The target was DNA-directed RNA polymerase subunit omega from Helicobacter pylori.

Target sequence: MKKERTESLVAQALKNIGNDRYMLDNLVFARVKQLNAGAKTLVNMDPKRHKLVDIAIREIAEGKIDIDRIDERN

Starting antibody Fv, numbered sequentially along each chain: VH: QITLKESGPTLVKPTQTLTLTCSFSGFSPNYLLVLDGWIRQPPGKALEWLALIYSDGEKFHTTSLKTRLTISKDTSKNQVVLTMTNMDPVDTATYYCARHHYDLDDGPETMGIWGQGTTVTVSS VL: ELVLTQPPSVSAAPGQKVTISCSGSSSNFDRYLISWYQQLPGTAPKLLIYDNDERPSGIPDRFSGSKSGTSATLGITGLQTGDEADYYCGTLDYSSVSVVFGGGTELTVL

Predicted starting complex, target first:
Amino acid sequence: MKKERTESLVAQALKNIGNDRYMLDNLVFARVKQLNAGAKTLVNMDPKRHKLVDIAIREIAEGKIDIDRIDERN
Amino acid sequence: QITLKESGPTLVKPTQTLTLTCSFSGFSPNYLLVLDGWIRQPPGKALEWLALIYSDGEKFHTTSLKTRLTISKDTSKNQVVLTMTNMDPVDTATYYCARHHYDLDDGPETMGIWGQGTTVTVSS
Amino acid sequence: ELVLTQPPSVSAAPGQKVTISCSGSSSNFDRYLISWYQQLPGTAPKLLIYDNDERPSGIPDRFSGSKSGTSATLGITGLQTGDEADYYCGTLDYSSVSVVFGGGTELTVL
Repeated sequence: MKKERTESLVAQALKNIGNDRYMLDNLVFARVKQLNAGAKTLVNMDPKRHKLVDIAIREIAEGKIDIDRIDERN
Repeated sequence: QITLKESGPTLVKPTQTLTLTCSFSGFSPNYLLVLDGWIRQPPGKALEWLALIYSDGEKFHTTSLKTRLTISKDTSKNQVVLTMTNMDPVDTATYYCARHHYDLDDGPETMGIWGQGTTVTVSS
Repeated sequence: ELVLTQPPSVSAAPGQKVTISCSGSSSNFDRYLISWYQQLPGTAPKLLIYDNDERPSGIPDRFSGSKSGTSATLGITGLQTGDEADYYCGTLDYSSVSVVFGGGTELTVL
């Protein structure tokens, strides 16, 4: 179900960043800003078919995003 | 489930500084990307966005009013505060606070939750 | 900077259908998620549609949204006199972290 799938992805994303909900929120916010500005996705999800927050959460859950990449501001 | 309520003066003289407070009650643990903000509406006119504040305190202001606006939050009081300097009669409007959030079940709700508004008149 | 343009007014008889358009000034309009708000006389705006076409709990299915090309559309079927209100489209631009509203559309039910 959509609700359970989203919660499972958030749980995995949290595990990948040390279970820090505040850090997750900050990473998602920073990544959504990059994706909205035209950055390429790091997962096989088309921004025209998927919400940017969902893409960001999956990227973190799949281990494609870390704090150093977000801080480069690109 | 979240309720927002604006408070502050209803009458301000030109050149004075307006301070408005938005008080929040209720919570949902499923929200991400919470941005709280202020919108105003002059009588008979369209909605005008003023400012947003992110949960970590990062602030964003409409370009035309950036030098006059300050937005802040007090997490211990569940409040967001707007300050607008050098008020003028053209700033007479109803001021609303509103919340943007990403609901983990339903997705992004841009300004999905609004306060009832407070009308501010700027007159000598 | 994104500009959202709406017709200033629309009207239709009770029971009929009306649509309200929201045209974007950006060739990247596909990237914006459009919300719609109803503002009844003397009240605060209320969310009707988010994420282009989703309804919040409590909004009847006679309200609908869609987006295609550089335009979004709010549809209202089975018009009631209580639907007389101003309707706004809006979006959050994540790149600048700003909110943009259309100019509003006054709906009259004749």

All structures and outcomes below were computed predictions, not laboratory measurements.

The first candidate carried heavy-chain L104->I in CDR-H3, where leucine had grazed target T6 and V10. Its predicted binding outlook was negative, and the starting design remained the parent sequence. Isoleucine packed against target V10, so the contacts did not explain the loss.

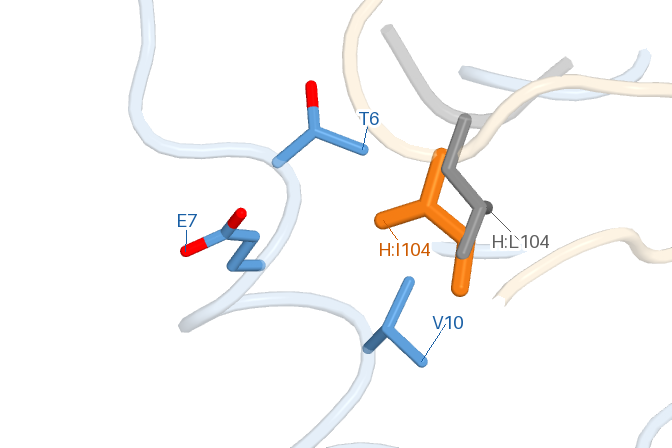
Heavy-chain L104->I near target T6, E7 and V10, with the old side chain gray, the new one orange and target residues blue. Throughout, dashed lines are the polar contacts of just the one model drawn; the discussion ignores those that don't recur across predictions.

The next candidate combined heavy-chain L32->I, F60->Y, Y102->F and D105->Y. On the target, L32 had brushed R21, D25 and I57, F60 had rested on F29, Y102 had contacted V53 and hydrogen-bonded to D54, and D105 had formed a salt bridge with K3. Assessed against the target, the variant showed a large predicted loss in affinity and was dropped. No reliable pose emerged, and no single edit could be blamed.

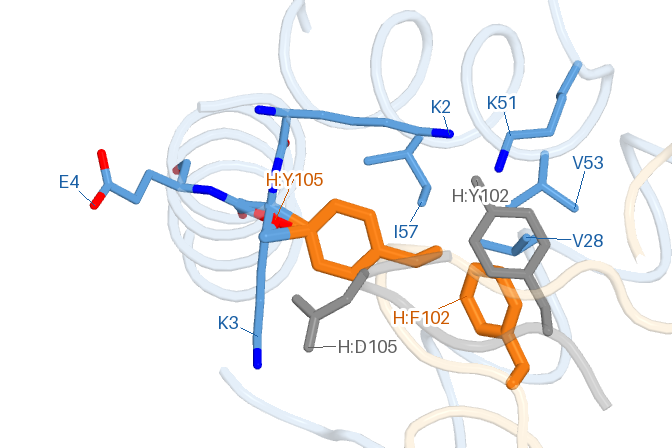
Heavy-chain D105->Y and Y102->F, with target residues including K3, V53 and I57.

Heavy-chain F60->H changed only the CDR-H2 ring lying against target F29. Set against the parent sequence, this variant was a far weaker predicted binder and was rejected. It could not be placed with confidence; the smaller, more polar histidine may have been a poor partner for the target's nonpolar ring.

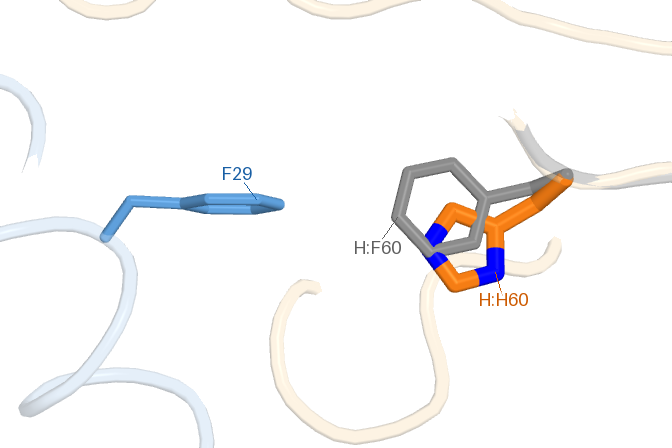
Heavy-chain F60->H, laid onto the parent pose beside target F29.

Heavy-chain P29->L replaced a CDR-H1 proline whose backbone hydrogen-bonded to target R21. The binder with this edit was predicted to be a much weaker hit than the parent sequence and was set aside. Its pose was uncertain, leaving the cause unresolved.

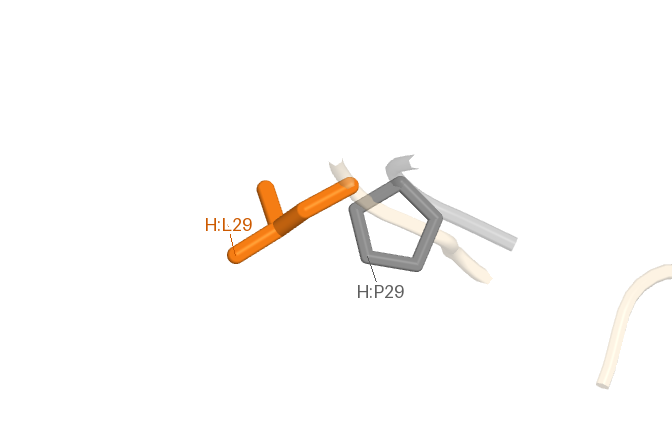
Heavy-chain P29->L, with no target residue close enough to draw.

Light-chain R31->K and D51->L were tried together. R31 in CDR-L1 had skimmed target N36, A37 and G38, while D51 in CDR-L2 had formed a salt bridge with target K51. The predicted consequence was greatly weakened binding, and neither edit was kept. No dependable complex was obtained. Leucine could not pair with the lysine's charge, a plausible cost that this candidate did not isolate.

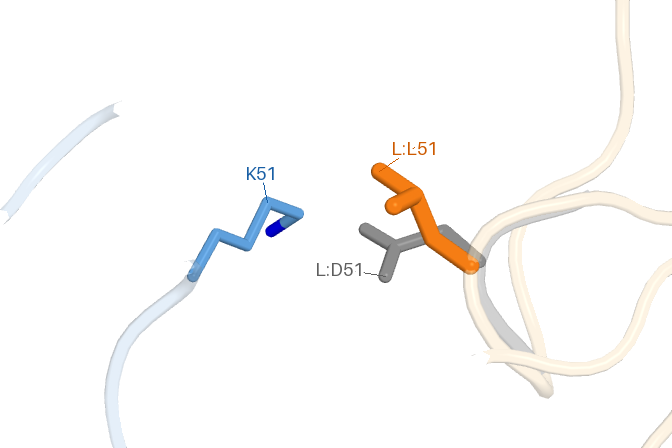
Light-chain D51->L, laid onto the parent pose beside target K51.

Another candidate joined heavy-chain Y31->L, Y54->H, D56->E and D105->Y. The Y31 backbone had hydrogen-bonded to target R21. In CDR-H2, Y54 had hydrogen-bonded to target D25 and N26 and lain against F29, while D56 had lightly touched target Y22 and N26. D105 had paired with target K3 near the like-charged E7. The predicted effect relative to the parent sequence was improved binding, and all four edits were carried forward.

Heavy-chain L31 made no steady contact, H54 retained target D25 and F29, E56 met target Y22 but approached the acidic D25, and Y105 rested on target E7. Elsewhere, heavy-chain S55 and the G107 backbone gained hydrogen bonds to target D25 and K51, respectively, and light-chain D30 met target K48. These additions may have helped, but no edit could be credited alone.

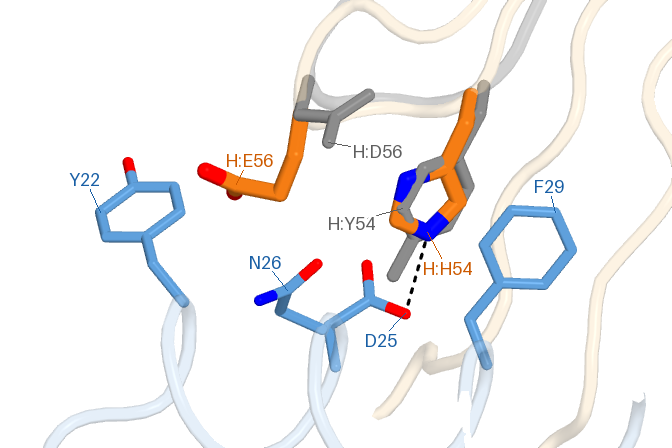
Heavy-chain Y54->H and D56->E near target Y22, D25, N26 and F29.

Heavy-chain L32->I, Y102->N and D106->S were then combined with light-chain S95->R. L32 had packed against target L24 and D25, and Y102 had engaged target V53, D54 and I57; D106 and S95 had only grazed target K3 and N36, respectively. The predicted binding outlook was strongly negative, and the parent sequence stood. The pose shifted, heavy-chain N102 kept only target V53, and hydrogen bonds to target K51 and L35 also disappeared. These losses probably outweighed the packing of heavy-chain I32 on target V28 and light-chain R95 on target N36.

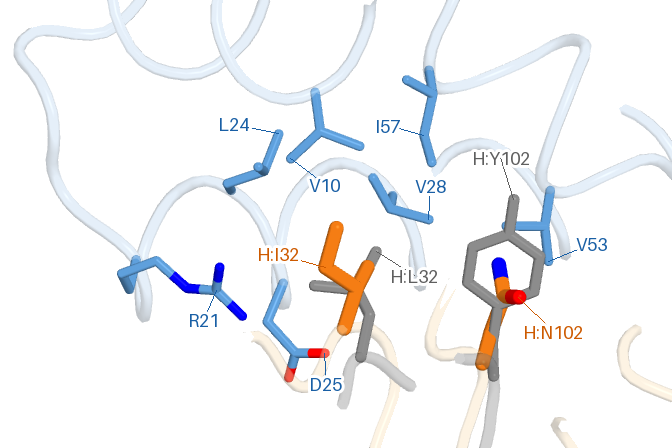
Heavy-chain L32->I and Y102->N, with target residues including L24, D25, V28, V53 and I57.

Light-chain Y94->W enlarged a CDR-L3 ring that lay against target F29, V32 and N36. The variant showed essentially no change in computed affinity and was not adopted. Tryptophan covered the same residues, suggesting that either large aromatic side chain suited this surface.

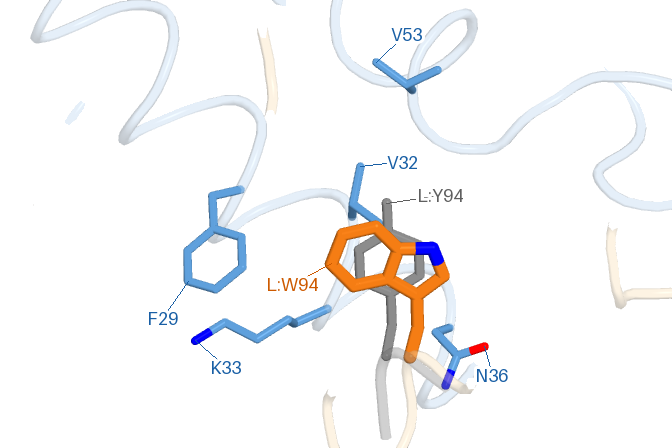
Light-chain Y94->W, with target residues including F29, V32 and N36.

Light-chain D51->Q neutralized the salt-bridge partner of target K51. Compared with the parent sequence, the variant was a far weaker predicted binder and was discarded. Glutamine still touched and hydrogen-bonded to the lysine, but heavy-chain G107 and light-chain R31 lost their bonds to target K51 and L35, although R31 gained one to target N36. A neutral hydrogen bond apparently could not replace the charge pair, consistent with the earlier leucine-containing candidate.

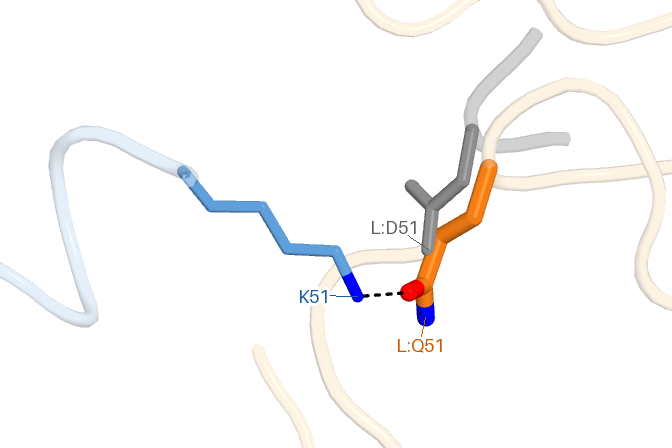
Light-chain D51->Q beside target K51.

Heavy-chain P29->Q replaced a proline that by now had only marginal contact with target R21. The resulting binder was predicted to be a stronger hit and became the parent sequence. Glutamine made no steady target contact, and heavy-chain Y102 lost its packing on target I57, so the contacts did not account for the gain. Leucine had fared badly here in an earlier background, hinting that polarity mattered more than simply removing proline.

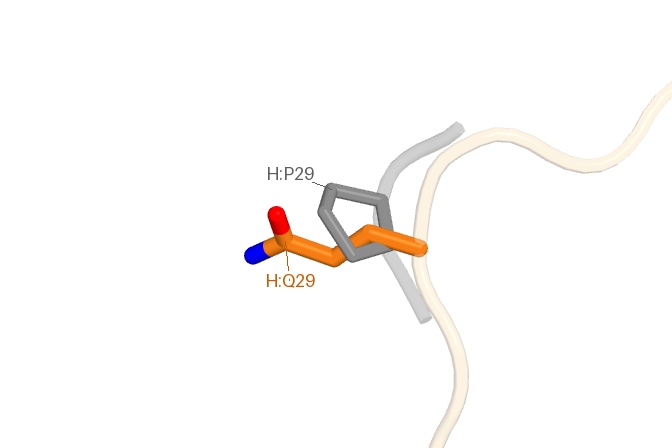
Heavy-chain P29->Q, with no target residue near enough to show.

Heavy-chain P108->L altered a CDR-H3 proline at the fringe of target K51. The modelled consequence was weakened binding, and proline was retained. Leucine scarcely reached the lysine. Contacts appeared at target R21, D25 and N26, but heavy-chain G107, heavy-chain E109 and light-chain D30 lost theirs with target K51, V53 and K48, respectively. The bulkier side chain may have disturbed the loop.

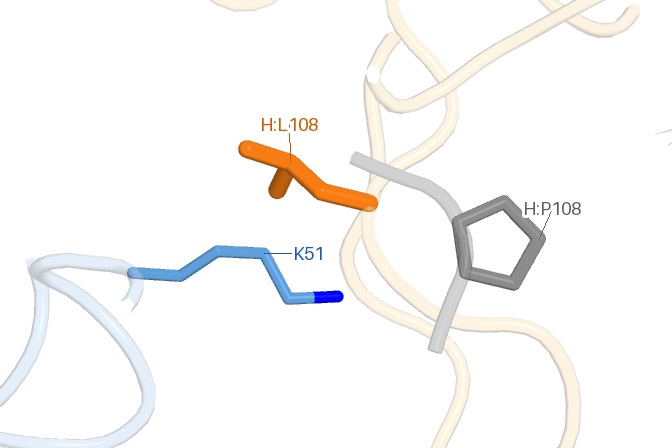
Heavy-chain P108->L beside target K51.

Light-chain D30->P removed a CDR-L1 aspartate resting on target K48. Relative to the parent sequence, it did essentially nothing to predicted binding and was not kept. Proline packed against the same lysine, suggesting that negative charge was dispensable here.

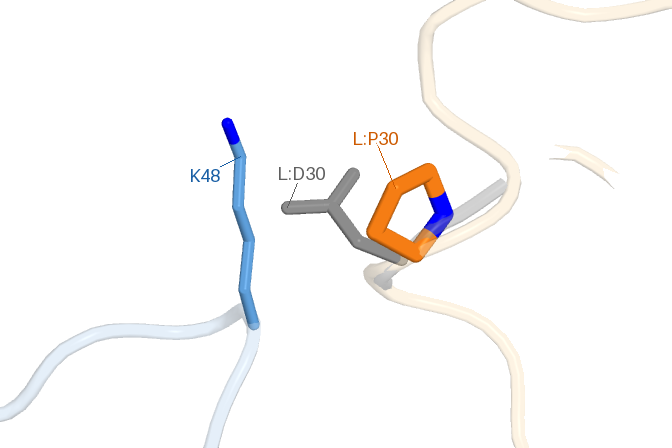
Light-chain D30->P beside target K48.

Heavy-chain N30->E and L32->Y were paired with light-chain D30->M and R31->N. The heavy-chain residues had brushed target R21 and packed against target L24 and D25, respectively. Light-chain D30 had touched target K48, while R31 had hydrogen-bonded to the target backbone at L35 and A39 and lain along G38, P47 and L52. The predicted binding outlook was strongly negative, and the candidate was dropped. No trustworthy pose was found. Asparagine was probably too short to reproduce the arginine's contacts, though the other edits could also have contributed.

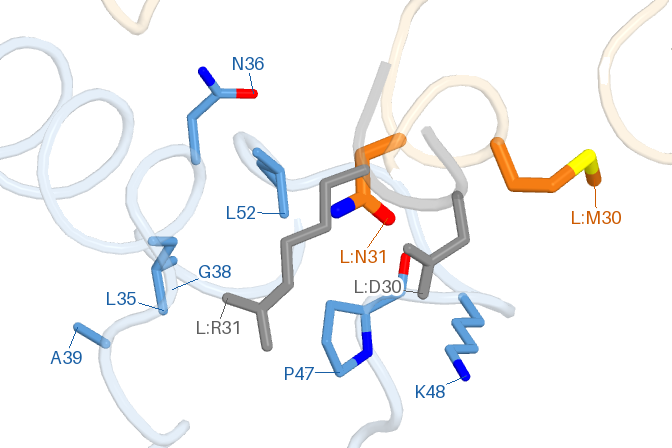
Light-chain R31->N and D30->M, with target residues including L35, A39, P47 and K48.

Heavy-chain H54->Y and Y105->D restored two starting residues. H54 had hydrogen-bonded to target D25 and touched F29, and Y105 had rested on target E7. Assessed against the target, the variant showed a predicted gain in affinity and became the parent sequence. Y54 hydrogen-bonded to both the side chains and backbone of target D25 and N26 while keeping F29. This network plausibly outweighed a few contacts lost elsewhere and the like charges of heavy-chain D105 and target E7, although the edits were not tested separately.

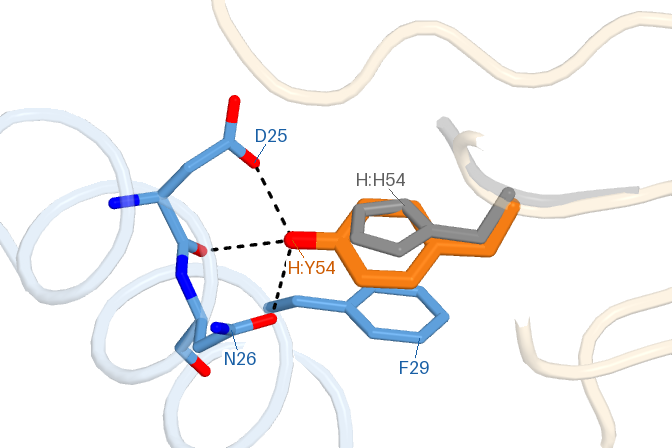
Heavy-chain H54->Y near target D25, N26 and F29.

The next candidate carried heavy-chain L31->N and L33->W with light-chain Y32->W and S95->V. The L31 and L33 backbones had hydrogen-bonded to target R21 and D25, respectively, and L33 had nestled against target V28 and F29. Both light-chain residues had contacted target N36, with S95 also reaching A37. Set against the parent sequence, the variant was a far weaker predicted binder and was rejected. Its placement was unreliable; crowding by either tryptophan was one possible cause.

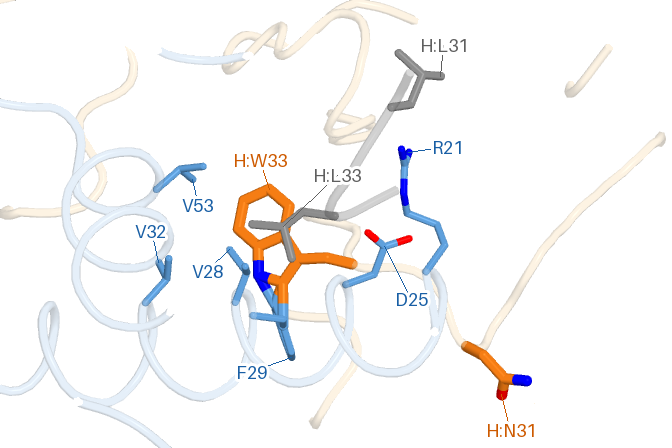
Heavy-chain L33->W and L31->N, with target residues including R21, D25, V28 and F29.

Heavy-chain L33->F, Y54->S and G107->I were combined with light-chain S95->P. L33 and Y54 had both engaged target D25 and F29, while the G107 and S95 backbones had hydrogen-bonded to target K51 and N36, respectively. This binder was predicted to be a much weaker hit than the parent sequence and was not retained. It yielded no convincing pose. Added bulk, loss of the tyrosine ring or restricted loop backbones could each have been responsible.

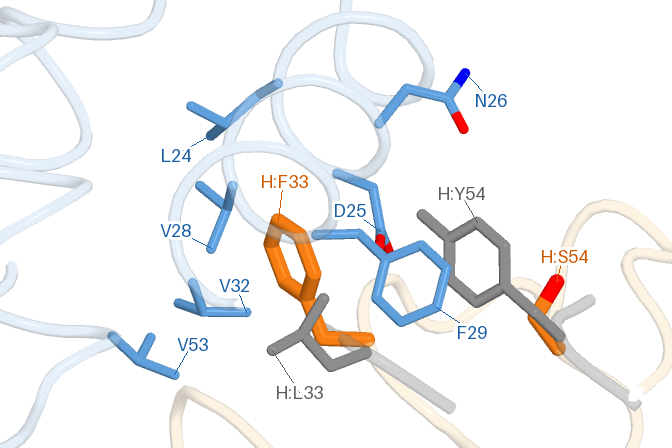
Heavy-chain L33->F and Y54->S, laid onto the parent pose near target D25, N26, V28 and F29.

Heavy-chain P108->A trimmed the proline that grazed target K51. The expected consequence was preserved binding, and the parent sequence stood. Alanine also made little contact with the lysine, while heavy-chain Y102 regained target I57. Together with the leucine result, this suggested that small size mattered more than the proline ring.

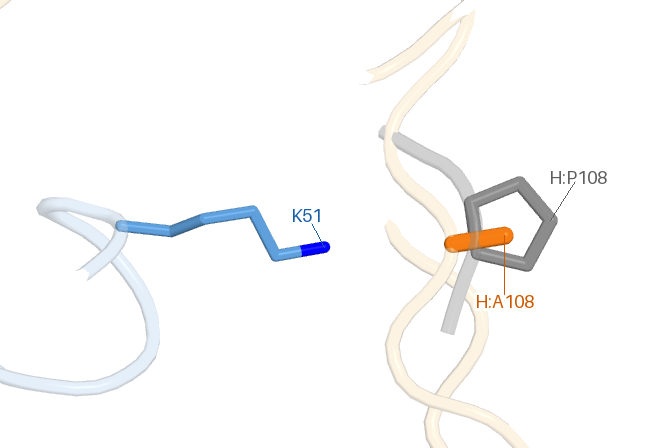
Heavy-chain P108->A beside target K51.

Light-chain V97->Y enlarged a CDR-L3 valine seated against target F29 and K33. Its predicted effect relative to the parent sequence was to reduce binding sharply, and valine was kept. Tyrosine retained only target F29. Heavy-chain E58 gained contact with that ring and heavy-chain L35 lost it, while backbone hydrogen bonds to target R21 and K51 disappeared. The larger side chain probably disrupted the fit across the interface.

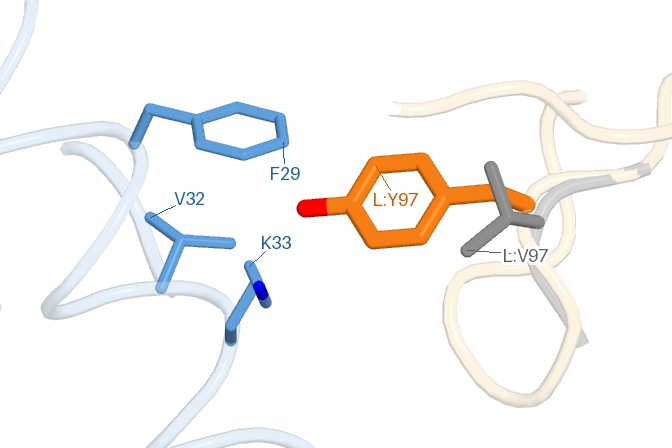
Light-chain V97->Y near target F29, V32 and K33, with the parent binder laid onto the new pose.

The best design overall was the parent sequence established by heavy-chain H54->Y and Y105->D: VH: QITLKESGPTLVKPTQTLTLTCSFSGFSQNLLLVLDGWIRQPPGKALEWLALIYSEGEKFHTTSLKTRLTISKDTSKNQVVLTMTNMDPVDTATYYCARHHYDLDDGPETMGIWGQGTTVTVSS VL: ELVLTQPPSVSAAPGQKVTISCSGSSSNFDRYLISWYQQLPGTAPKLLIYDNDERPSGIPDRFSGSKSGTSATLGITGLQTGDEADYYCGTLDYSSVSVVFGGGTELTVL

It differed from the start by heavy-chain P29->Q, Y31->L and D56->E, and had far better predicted binding and a confidently modelled interface. None of these three side chains made a steady target contact in that model, so their benefit may have been indirect.

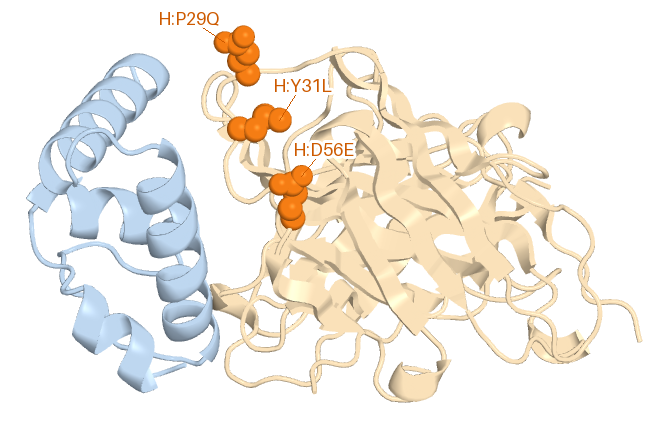
The final complex, with the target pale blue, the binder pale orange and side chains differing from the start as orange spheres.

Overall, the predictions favored a binder that surrounded target F29 with nonpolar and aromatic side chains: heavy-chain L33, L35, Y54 and F60, and a compact light-chain V97. Tyrosine or tryptophan at light-chain position 94 covered the neighboring target V32 and N36. Around this patch, the favored design used heavy-chain tyrosines that both packed and hydrogen-bonded, Y54 at target D25 and N26 and Y102 at target V53 and D54, with the long light-chain R31 reaching the target backbone at L35 and A39. Acidic light-chain D51 and heavy-chain E58 paired with target K51 and K33, respectively, although E58 was never varied. At heavy-chain position 29, glutamine was preferred.

Single edits argued against neutralizing light-chain D51, placing tyrosine at light-chain position 97, or introducing heavy-chain H60, I104, L29 or L108. Larger rings at heavy-chain position 33 and replacements of heavy-chain Y102 or light-chain R31 were also disfavored, but were tested only alongside other edits.